Engineer: The target is a DUF7793 domain-containing protein from Flavobacterium.

Target sequence: MTELENEFIRFWIVDGILYSKFKREVNFDLDIIKKLIETRHAISNNVNQYWCYDVKEANEFPKECRDYADIHGQDFLFACALVINSHIQKFLFNTFLKLKKSKIPFQAFTDNEKAMEWLMEIKAKNES

Starting minibinder: MSIEERWAEILSRLEEVFDAYMPLNAFKRRNKDSGLSPEEREKYEKLARKFVELLEELLVELEILLEALAQ

Modelled complex:
């Protein structure tokens, strides 16, 4: 399975990278974060992924959802690059990721090309 | 307050700053092409003032932490 979607997000795999795109604006709550993780696990099929995670359509991401993702959102991942459109958002996400000690390489970027370069560097190191 | 408690306060303040920023980002994105009505501008400015206030509080707490670490 190289493509899977639910009512609000689409996932696909190309050349060993997992991509995602929200189908519309999303205000996170516990139900949505659980369904997102469930769908990502389904397409992952017990294989760890390098995830290019575009979150530009996310409007709200409350603390309870952040806490849930911290605990449950890093399974089946080698690395995750968050793609966002704000320097302030980048600072906030990267600071959280450092302070909360993520289980995997996890970093926010405002530039899609830099996010992909970073993921490819990690993939190359892991596979060498 | 211990150093450990001060780091926890920094994290707590950062959570508040994050919660204050997300509505600003969403508001700006939704109105990027249309501009803001006077009513929308008032809401946006209120959110921006809250964000700046919380950011200032975080910076104060960071300065306190840095002074404590230097002792």
């Amino acid at each position: 399975m190289t493509e899977l979607e639910n009512e609000f997000i689409r996932f696909w795999i190309v050349d060993g990278i997992l991509y995602s795109k929200f189908k519309r604006e999303v205000n996170f709550d516990l139900d949505i974060i659980k369904k997102l993780i469930e769908t990502r696990h389904a397409i992952s099929n017990n294989v760890n992924q390098y995830w290019c995670y575009d979150v530009k359509e996310a409007n709200e991401f409350p603390k309870e959802c952040r806490d849930y993702a911290d605990i449950h959102g890093q399974d089946f991942l080698f690395a995750c690059a968050l793609v966002i459109n704000s320097h302030i958002q980048k600072f906030l996400f990267n600071t959280f990721l450092k302070l909360k000690k993520s289980k995997i390489p996890f970093q926010a970027f405002t530039d899609n090309e830099k996010a992909m370069e970073w993921l490819m560097e990690i993939k190359a190191k892991n596979e060498s | 307050m211990s150093i450990e408690e001060r780091w926890a306060e920094i994290l707590s303040r950062l959570e508040e700053v994050f919660d204050a920023y997300m509505p600003l980002n969403a508001f700006k994105r939704r109105n990027k092409d249309s501009g803001l009505s006077p009513e929308e501008r008032e809401k946006y400015e209120k959110l921006a003032r809250k964000f700046v206030e919380l950011l200032e509080e975080l910076l104060v707490e960071l300065e306190i932490l840095l002074e404590a670490l230097a002792q």

Analyst: All structures and binding effects here are computed predictions, not measurements.

Engineer: The first round swaps binder Leu11, which rests on target Phe96, and binder Arg29, which pairs with target Glu25 and hydrogen-bonds to Lys56 and Asn59. Is this binder improved by Leu11Trp with Arg29Asn?

Analyst: It appears not; predicted binding worsens greatly, with no reliable placement. Added bulk or lost polar bonds could be responsible. The start remains the parent, our running best.

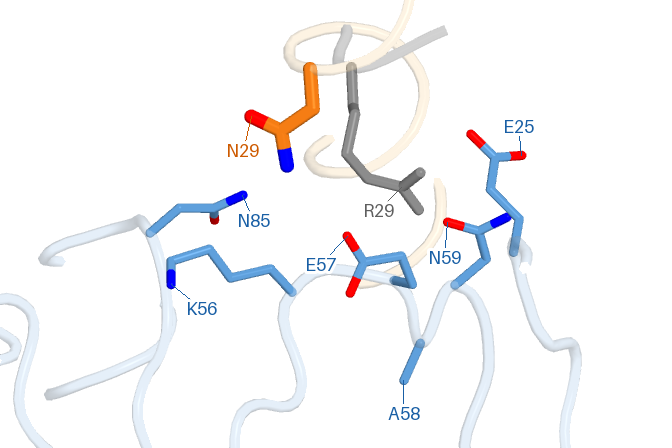
Arg29Asn near target Glu25, Lys56 and Asn59, with the old side chain gray, the new orange and target residues blue. Throughout, dashed lines are the polar contacts of just the one model drawn; the description keeps to bonds found in a majority of the models.

Engineer: Binder Leu14 touches target Thr95 and Phe96, binder Phe18 sits among target Phe61, Leu92 and Phe93, and binder Tyr21 hydrogen-bonds to target Ser86. Might the Leu14Ile, Phe18Tyr, Tyr21His variant be expected to bind more poorly?

Analyst: No; binding should be similar, so the parent stays. Isoleucine adds target Leu92 and histidine bonds to Gln89, but tyrosine loses the target's aromatic rings. Gains and losses may cancel.

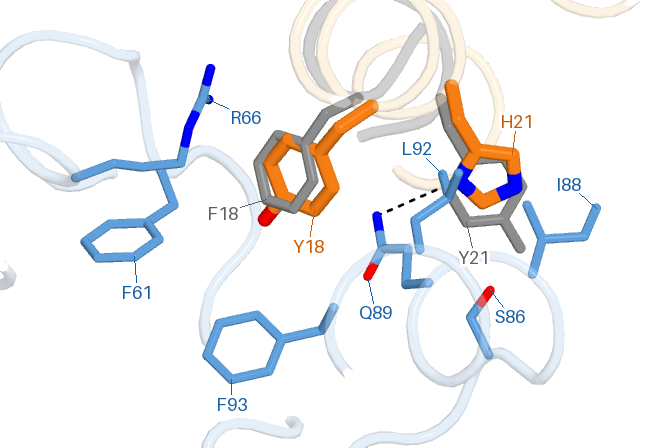
Phe18Tyr and Tyr21His near target Phe61, Ser86 and Gln89.

Engineer: Binder Val17 only grazes target Leu92, and binder Leu14 lies on target Thr95 and Phe96. Rate Leu14Ile with Val17Thr: helps, hurts, or neutral?

Analyst: Helps, by prediction, and this becomes the parent. Both new side chains meet target Leu92, while binder Trp7 gains a hydrogen bond to target Leu99's backbone. The helix probably fits this hydrophobic patch better.

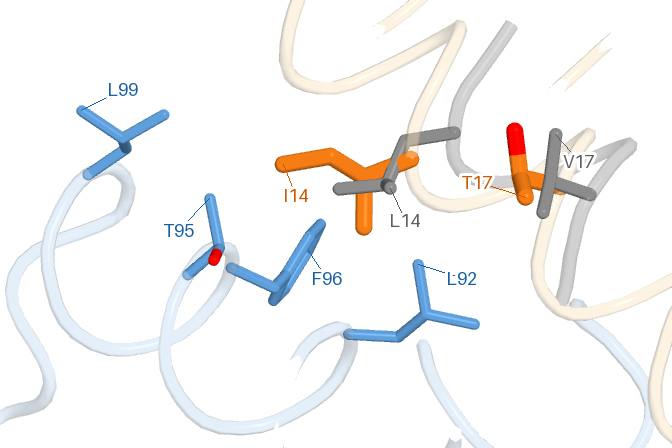
Leu14Ile and Val17Thr near target Leu92, Thr95 and Phe96.

Engineer: Binder Ile10 skims target Leu99, binder Tyr21 bonds to target Ser86, and binder Met22 touches target Asn59 and Gln89. Is this binder improved by Ile10Val, Tyr21His and Met22Gln?

Analyst: It appears so in the predictions, and all three carry forward. Valine settles against target Leu99, histidine hydrogen-bonds to target Gln89, and glutamine to target Phe61's backbone. Closer packing and well-placed polar groups may both contribute, but no swap earns individual credit.

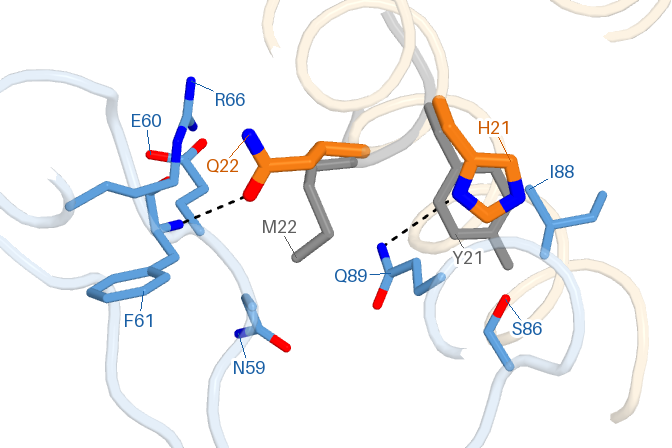
Tyr21His and Met22Gln near target Phe61, Ile88 and Gln89.

Engineer: Binder Leu11 nestles among target Phe96, Leu99 and Lys100; binder Asn25 and Arg30 make little or no contact. Might Leu11Phe, Asn25Gln and Arg30Lys weaken binding?

Analyst: Yes, far poorer binding is expected. Phenylalanine keeps the same neighbors, but binder Trp7 loses its bond to target Leu99. The larger ring may displace that end of the helix.

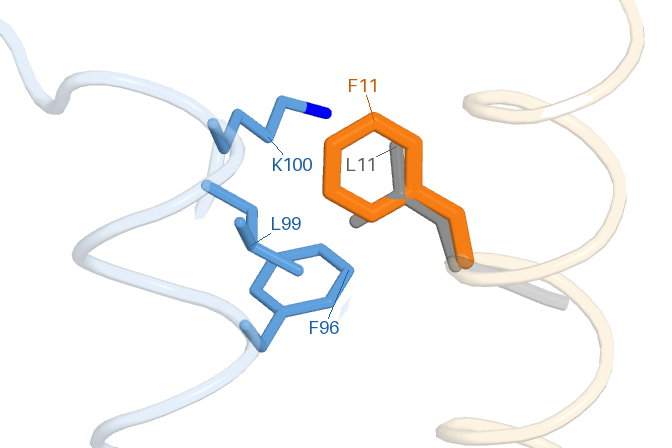
Leu11Phe near target Phe96, Leu99 and Lys100.

Engineer: Binder Glu15 forms salt bridges with target Lys63 and Arg66, close to the like-charged Asp67. Binder Ala26 and Tyr44 lack stable contacts. Rate Glu15Ser, Ala26Ser and Tyr44Arg: helps, hurts, or neutral?

Analyst: Neutral, as modelled, so the parent stays. Binder Ser15 hydrogen-bonds to target Arg66. That, and less repulsion from Asp67, may offset the lost bridges.

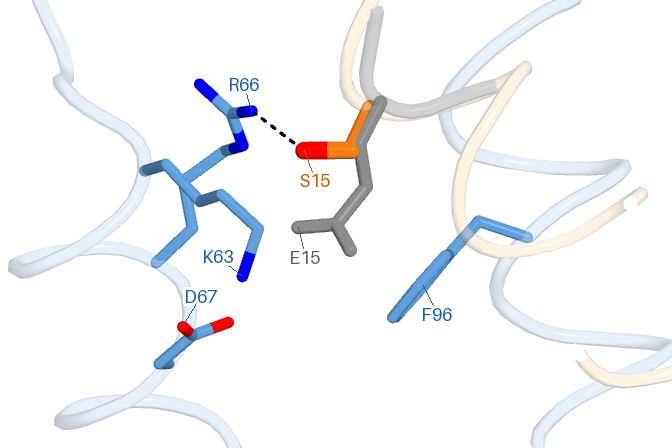
Glu15Ser near target Lys63, Arg66 and Asp67.

Engineer: Back to binder Leu11, against target Phe96, and binder Arg30, without a steady partner. Is this binder improved by just Leu11Phe and Arg30Lys?

Analyst: It appears not; predicted binding worsens sharply. Binder Trp7 again loses its hydrogen bond. The drop doesn't require Asn25Gln, and crowding by phenylalanine seems the likeliest cause.

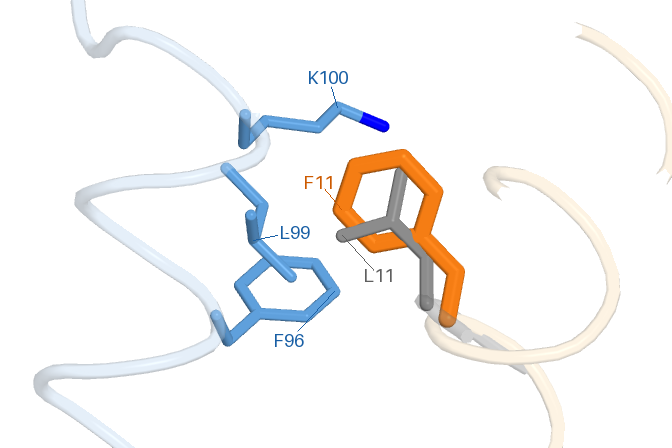
Leu11Phe beside target Phe96, Leu99 and Lys100.

Engineer: Binder Glu15 bridges to target Lys63 and Arg66, binder Asn25 brushes target Asn85, and binder Leu66 has no lasting contact. Might Glu15Ser, Asn25Gln and Leu66Ala weaken binding?

Analyst: No; predicted binding is similar, and none is kept. Serine again bonds to target Arg66, apparently an adequate substitute for the charge pairing.

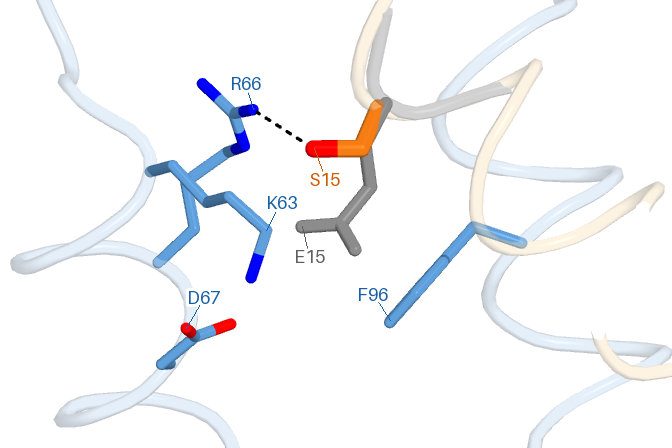
Glu15Ser beside target Lys63, Arg66 and Phe96.

Engineer: Binder Phe18 touches target Phe61, Arg66, Gln89, Leu92 and Phe93, a turn from binder Glu15's salt bridges. Rate Glu15Gln with Phe18Asp: helps, hurts, or neutral?

Analyst: Hurts badly, by prediction, with no credible complex. Since position 15 tolerates serine, I suspect the aspartate, which puts a charge into a largely hydrophobic site.

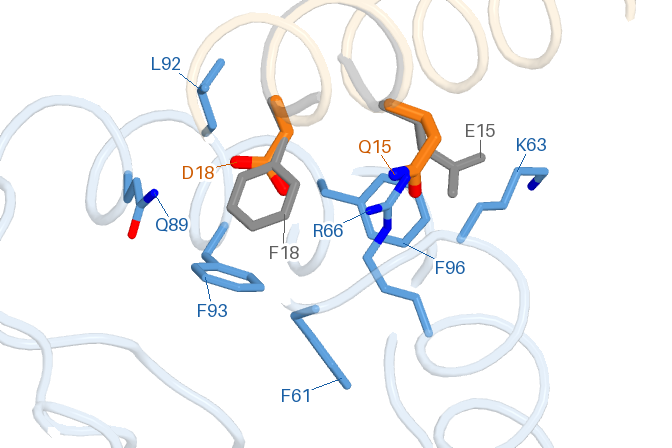
Phe18Asp and Glu15Gln overlaid on the parent's pose, near target Phe61, Arg66 and Phe93.

Engineer: Binder Glu15 and Asp19 both pair with target Arg66, while binder Asn25 skims target Ser86. Is this binder improved by Glu15Arg, Asp19Lys and Asn25Glu?

Analyst: It appears not; computed binding worsens greatly, and placement is uncertain. The new positive charges probably repel target Lys63 and Arg66.

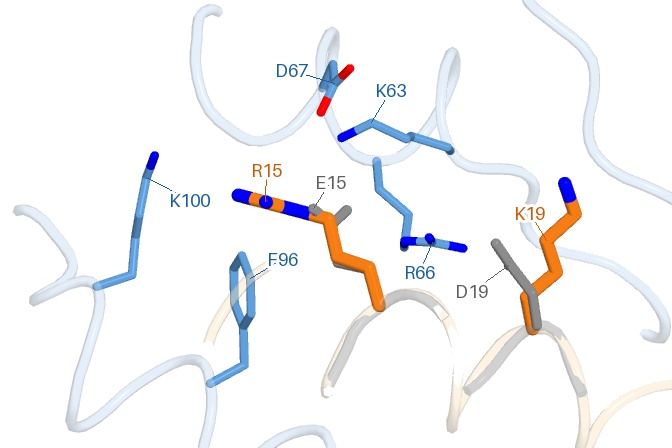
Glu15Arg and Asp19Lys overlaid on the parent's pose, near target Lys63 and Arg66.

Engineer: Binder Val10, Asp19 and Phe51 meet target Leu99, Arg66 and Ile88, respectively. Might the Val10Thr, Asp19Ser, Phe51Tyr variant bind more poorly?

Analyst: Yes, much poorer binding is expected, with no dependable pose. It removes a salt-bridging acid and adds hydroxyls at two hydrophobic contacts; any of these could matter.

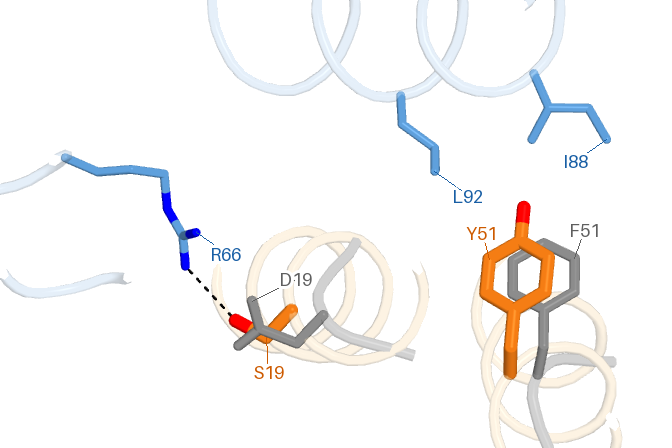
Asp19Ser and Phe51Tyr near target Arg66, Ile88 and Leu92.

Engineer: Binder Val10 touches target Leu99, binder Ile14 covers target Leu92, Thr95 and Phe96, and binder Leu58 grazes target Leu92. Rate Val10Ser, Ile14His and Leu58Met: helps, hurts, or neutral?

Analyst: Hurts greatly, as modelled. Serine scarcely reaches target Leu99, and histidine leaves target Leu92, although methionine meets it. Binder Glu15 also loses its bridge to target Arg66. Polar groups at binder positions 10 and 14 probably suit this greasy patch poorly.

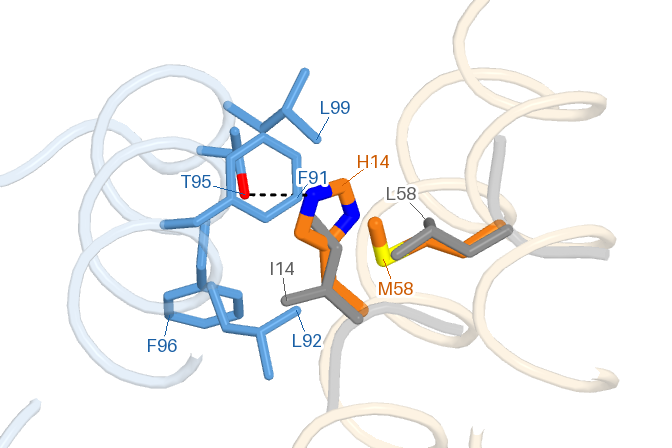
Ile14His and Leu58Met near target Phe91, Leu92 and Phe96.

Engineer: Binder Leu11 and Glu15 both touch target Phe96. Is this binder improved by Leu11Phe with Glu15Ser?

Analyst: It appears not; predicted binding worsens. Serine bonds to target Arg66 as in the neutral rounds, but binder Trp7 loses its hydrogen bond, again implicating phenylalanine.

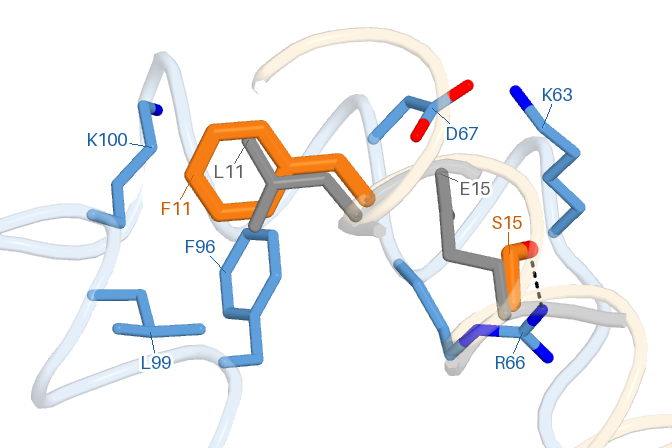
Glu15Ser and Leu11Phe near target Arg66, Phe96 and Leu99.

Engineer: Binder Asp19 pairs with target Arg66, binder His21 engages target Ile88 and Gln89, and binder Leu59 brushes target Phe91. Might Asp19Glu, His21Gln and Leu59Gly weaken binding?

Analyst: Yes, far poorer binding is expected, and no trustworthy pose shows why. The polar contacts may need precise geometry, or glycine may destabilize the binder's second helix.

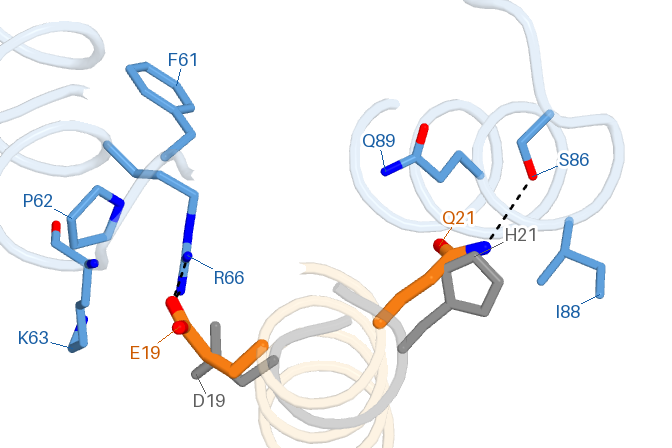
His21Gln and Asp19Glu near target Arg66, Ile88 and Gln89.

Engineer: Binder Gln22 bonds to target Phe61's backbone; binder Phe51 and Leu59 lie by target Ile88 and Phe91. Rate Gln22Phe, Phe51Tyr and Leu59Ala: helps, hurts, or neutral?

Analyst: Hurts severely, by prediction. The new phenylalanine touches target Phe61 without that bond, tyrosine bonds to target Gln89, and binder Phe18 loses target Phe61 and Leu92. The new contacts seem to come at the central packing's expense.

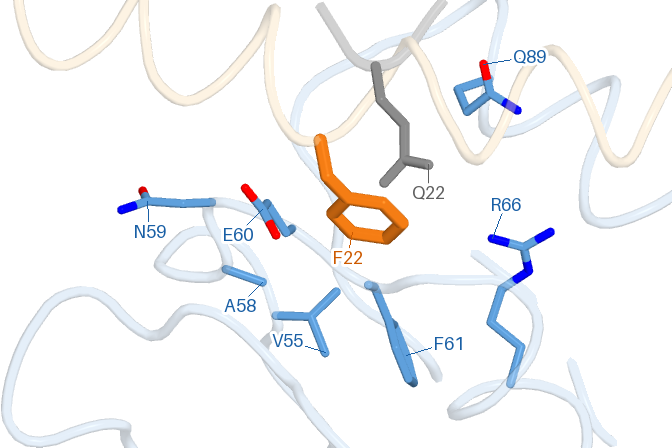
Gln22Phe near target Ala58, Glu60 and Phe61.

Engineer: Binder Phe18 sits among target Phe61, Leu92 and Phe93; binder Asn25 and Lys28 make little or no contact. Is this binder improved by Phe18Tyr, Asn25Gln and Lys28Ile?

Analyst: It appears not; predicted binding hardly changes, and the parent stays. Tyrosine keeps target Phe61, Arg66 and Gln89 but loses Leu92 and Phe93. Either ring seems adequate.

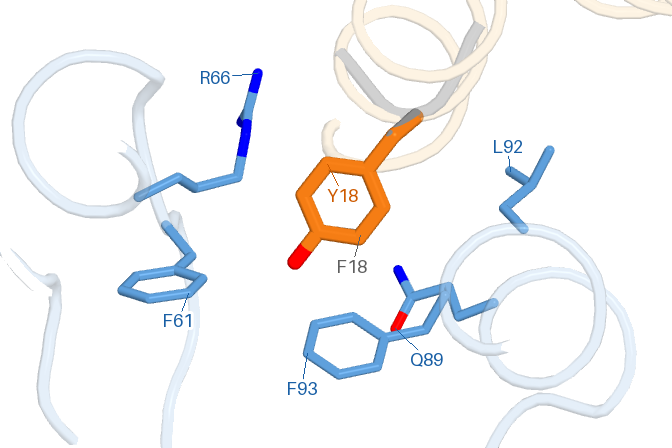
Phe18Tyr near target Phe61, Arg66 and Gln89.

Engineer: Binder Glu15 pairs with target Lys63 and Arg66, while binder Ala26 lacks a partner. Might Glu15Ser with Ala26Ser weaken binding?

Analyst: No; binding should be similar. The serines hydrogen-bond to target Arg66 and Asn59, perhaps only compensating for the lost bridges.

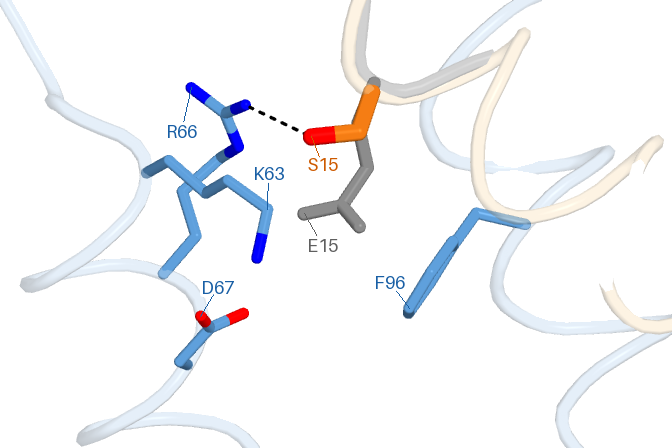
Glu15Ser near target Lys63, Arg66 and Asp67.

Engineer: Binder Val10 rests on target Leu99, which binder Leu62 grazes, and binder Gln22 bonds to target Phe61. Rate Val10Ala, Gln22Met and Leu62Ala: helps, hurts, or neutral?

Analyst: Hurts greatly, as computed. The alanines largely lose target Leu99. Methionine touches target Glu60 and Phe61 without the hydrogen bond, and binder Phe18 loses target Phe61 and Phe93. Both patches probably loosen.

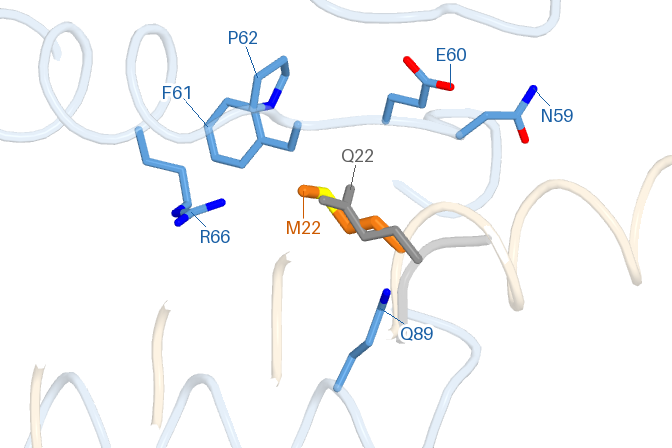
Gln22Met near target Glu60 and Phe61.

Engineer: Which design is best overall?

Analyst: The parent from round four, carrying Ile10Val, Leu14Ile, Val17Thr, Tyr21His and Met22Gln. It is predicted to bind far better than the start, with a confidently modelled interface.

Final sequence: MSIEERWAEVLSRIEETFDAHQPLNAFKRRNKDSGLSPEEREKYEKLARKFVELLEELLVELEILLEALAQ

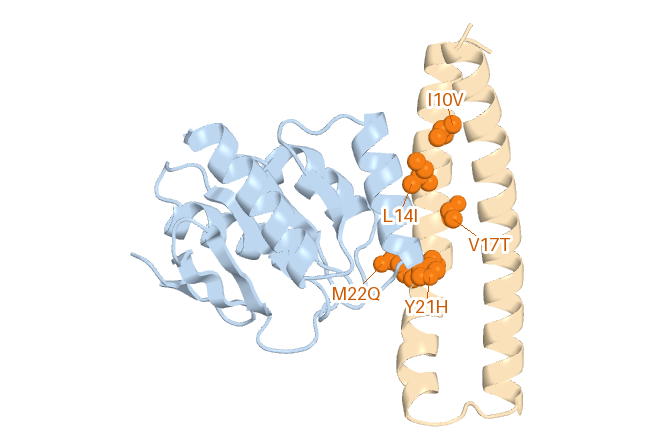
The final complex, with the target pale blue, the binder pale orange and side chains that differ from the start as orange spheres.

Engineer: What does this target want from a binder?

Analyst: The predictions favor a helix laying binder Val10, Leu11, Ile14 and Thr17 along target Leu92, Thr95, Phe96 and Leu99, with binder Trp7 bonding to target Leu99's backbone. They favor an aromatic ring at binder position 18, binder Asp19 facing target Arg66, and binder His21 and Gln22 hydrogen-bonding to target Gln89 and Phe61. Binder position 15 accepts glutamate or serine, and the second helix rests Phe51 on target Ile88.

On the binder, they disfavor large rings at 11, small or polar residues at 10, histidine at 14, aspartate at 18, positive charges at 15 and 19, and hydrophobic residues at 22. Every round combines swaps, so these single-position preferences remain inferences.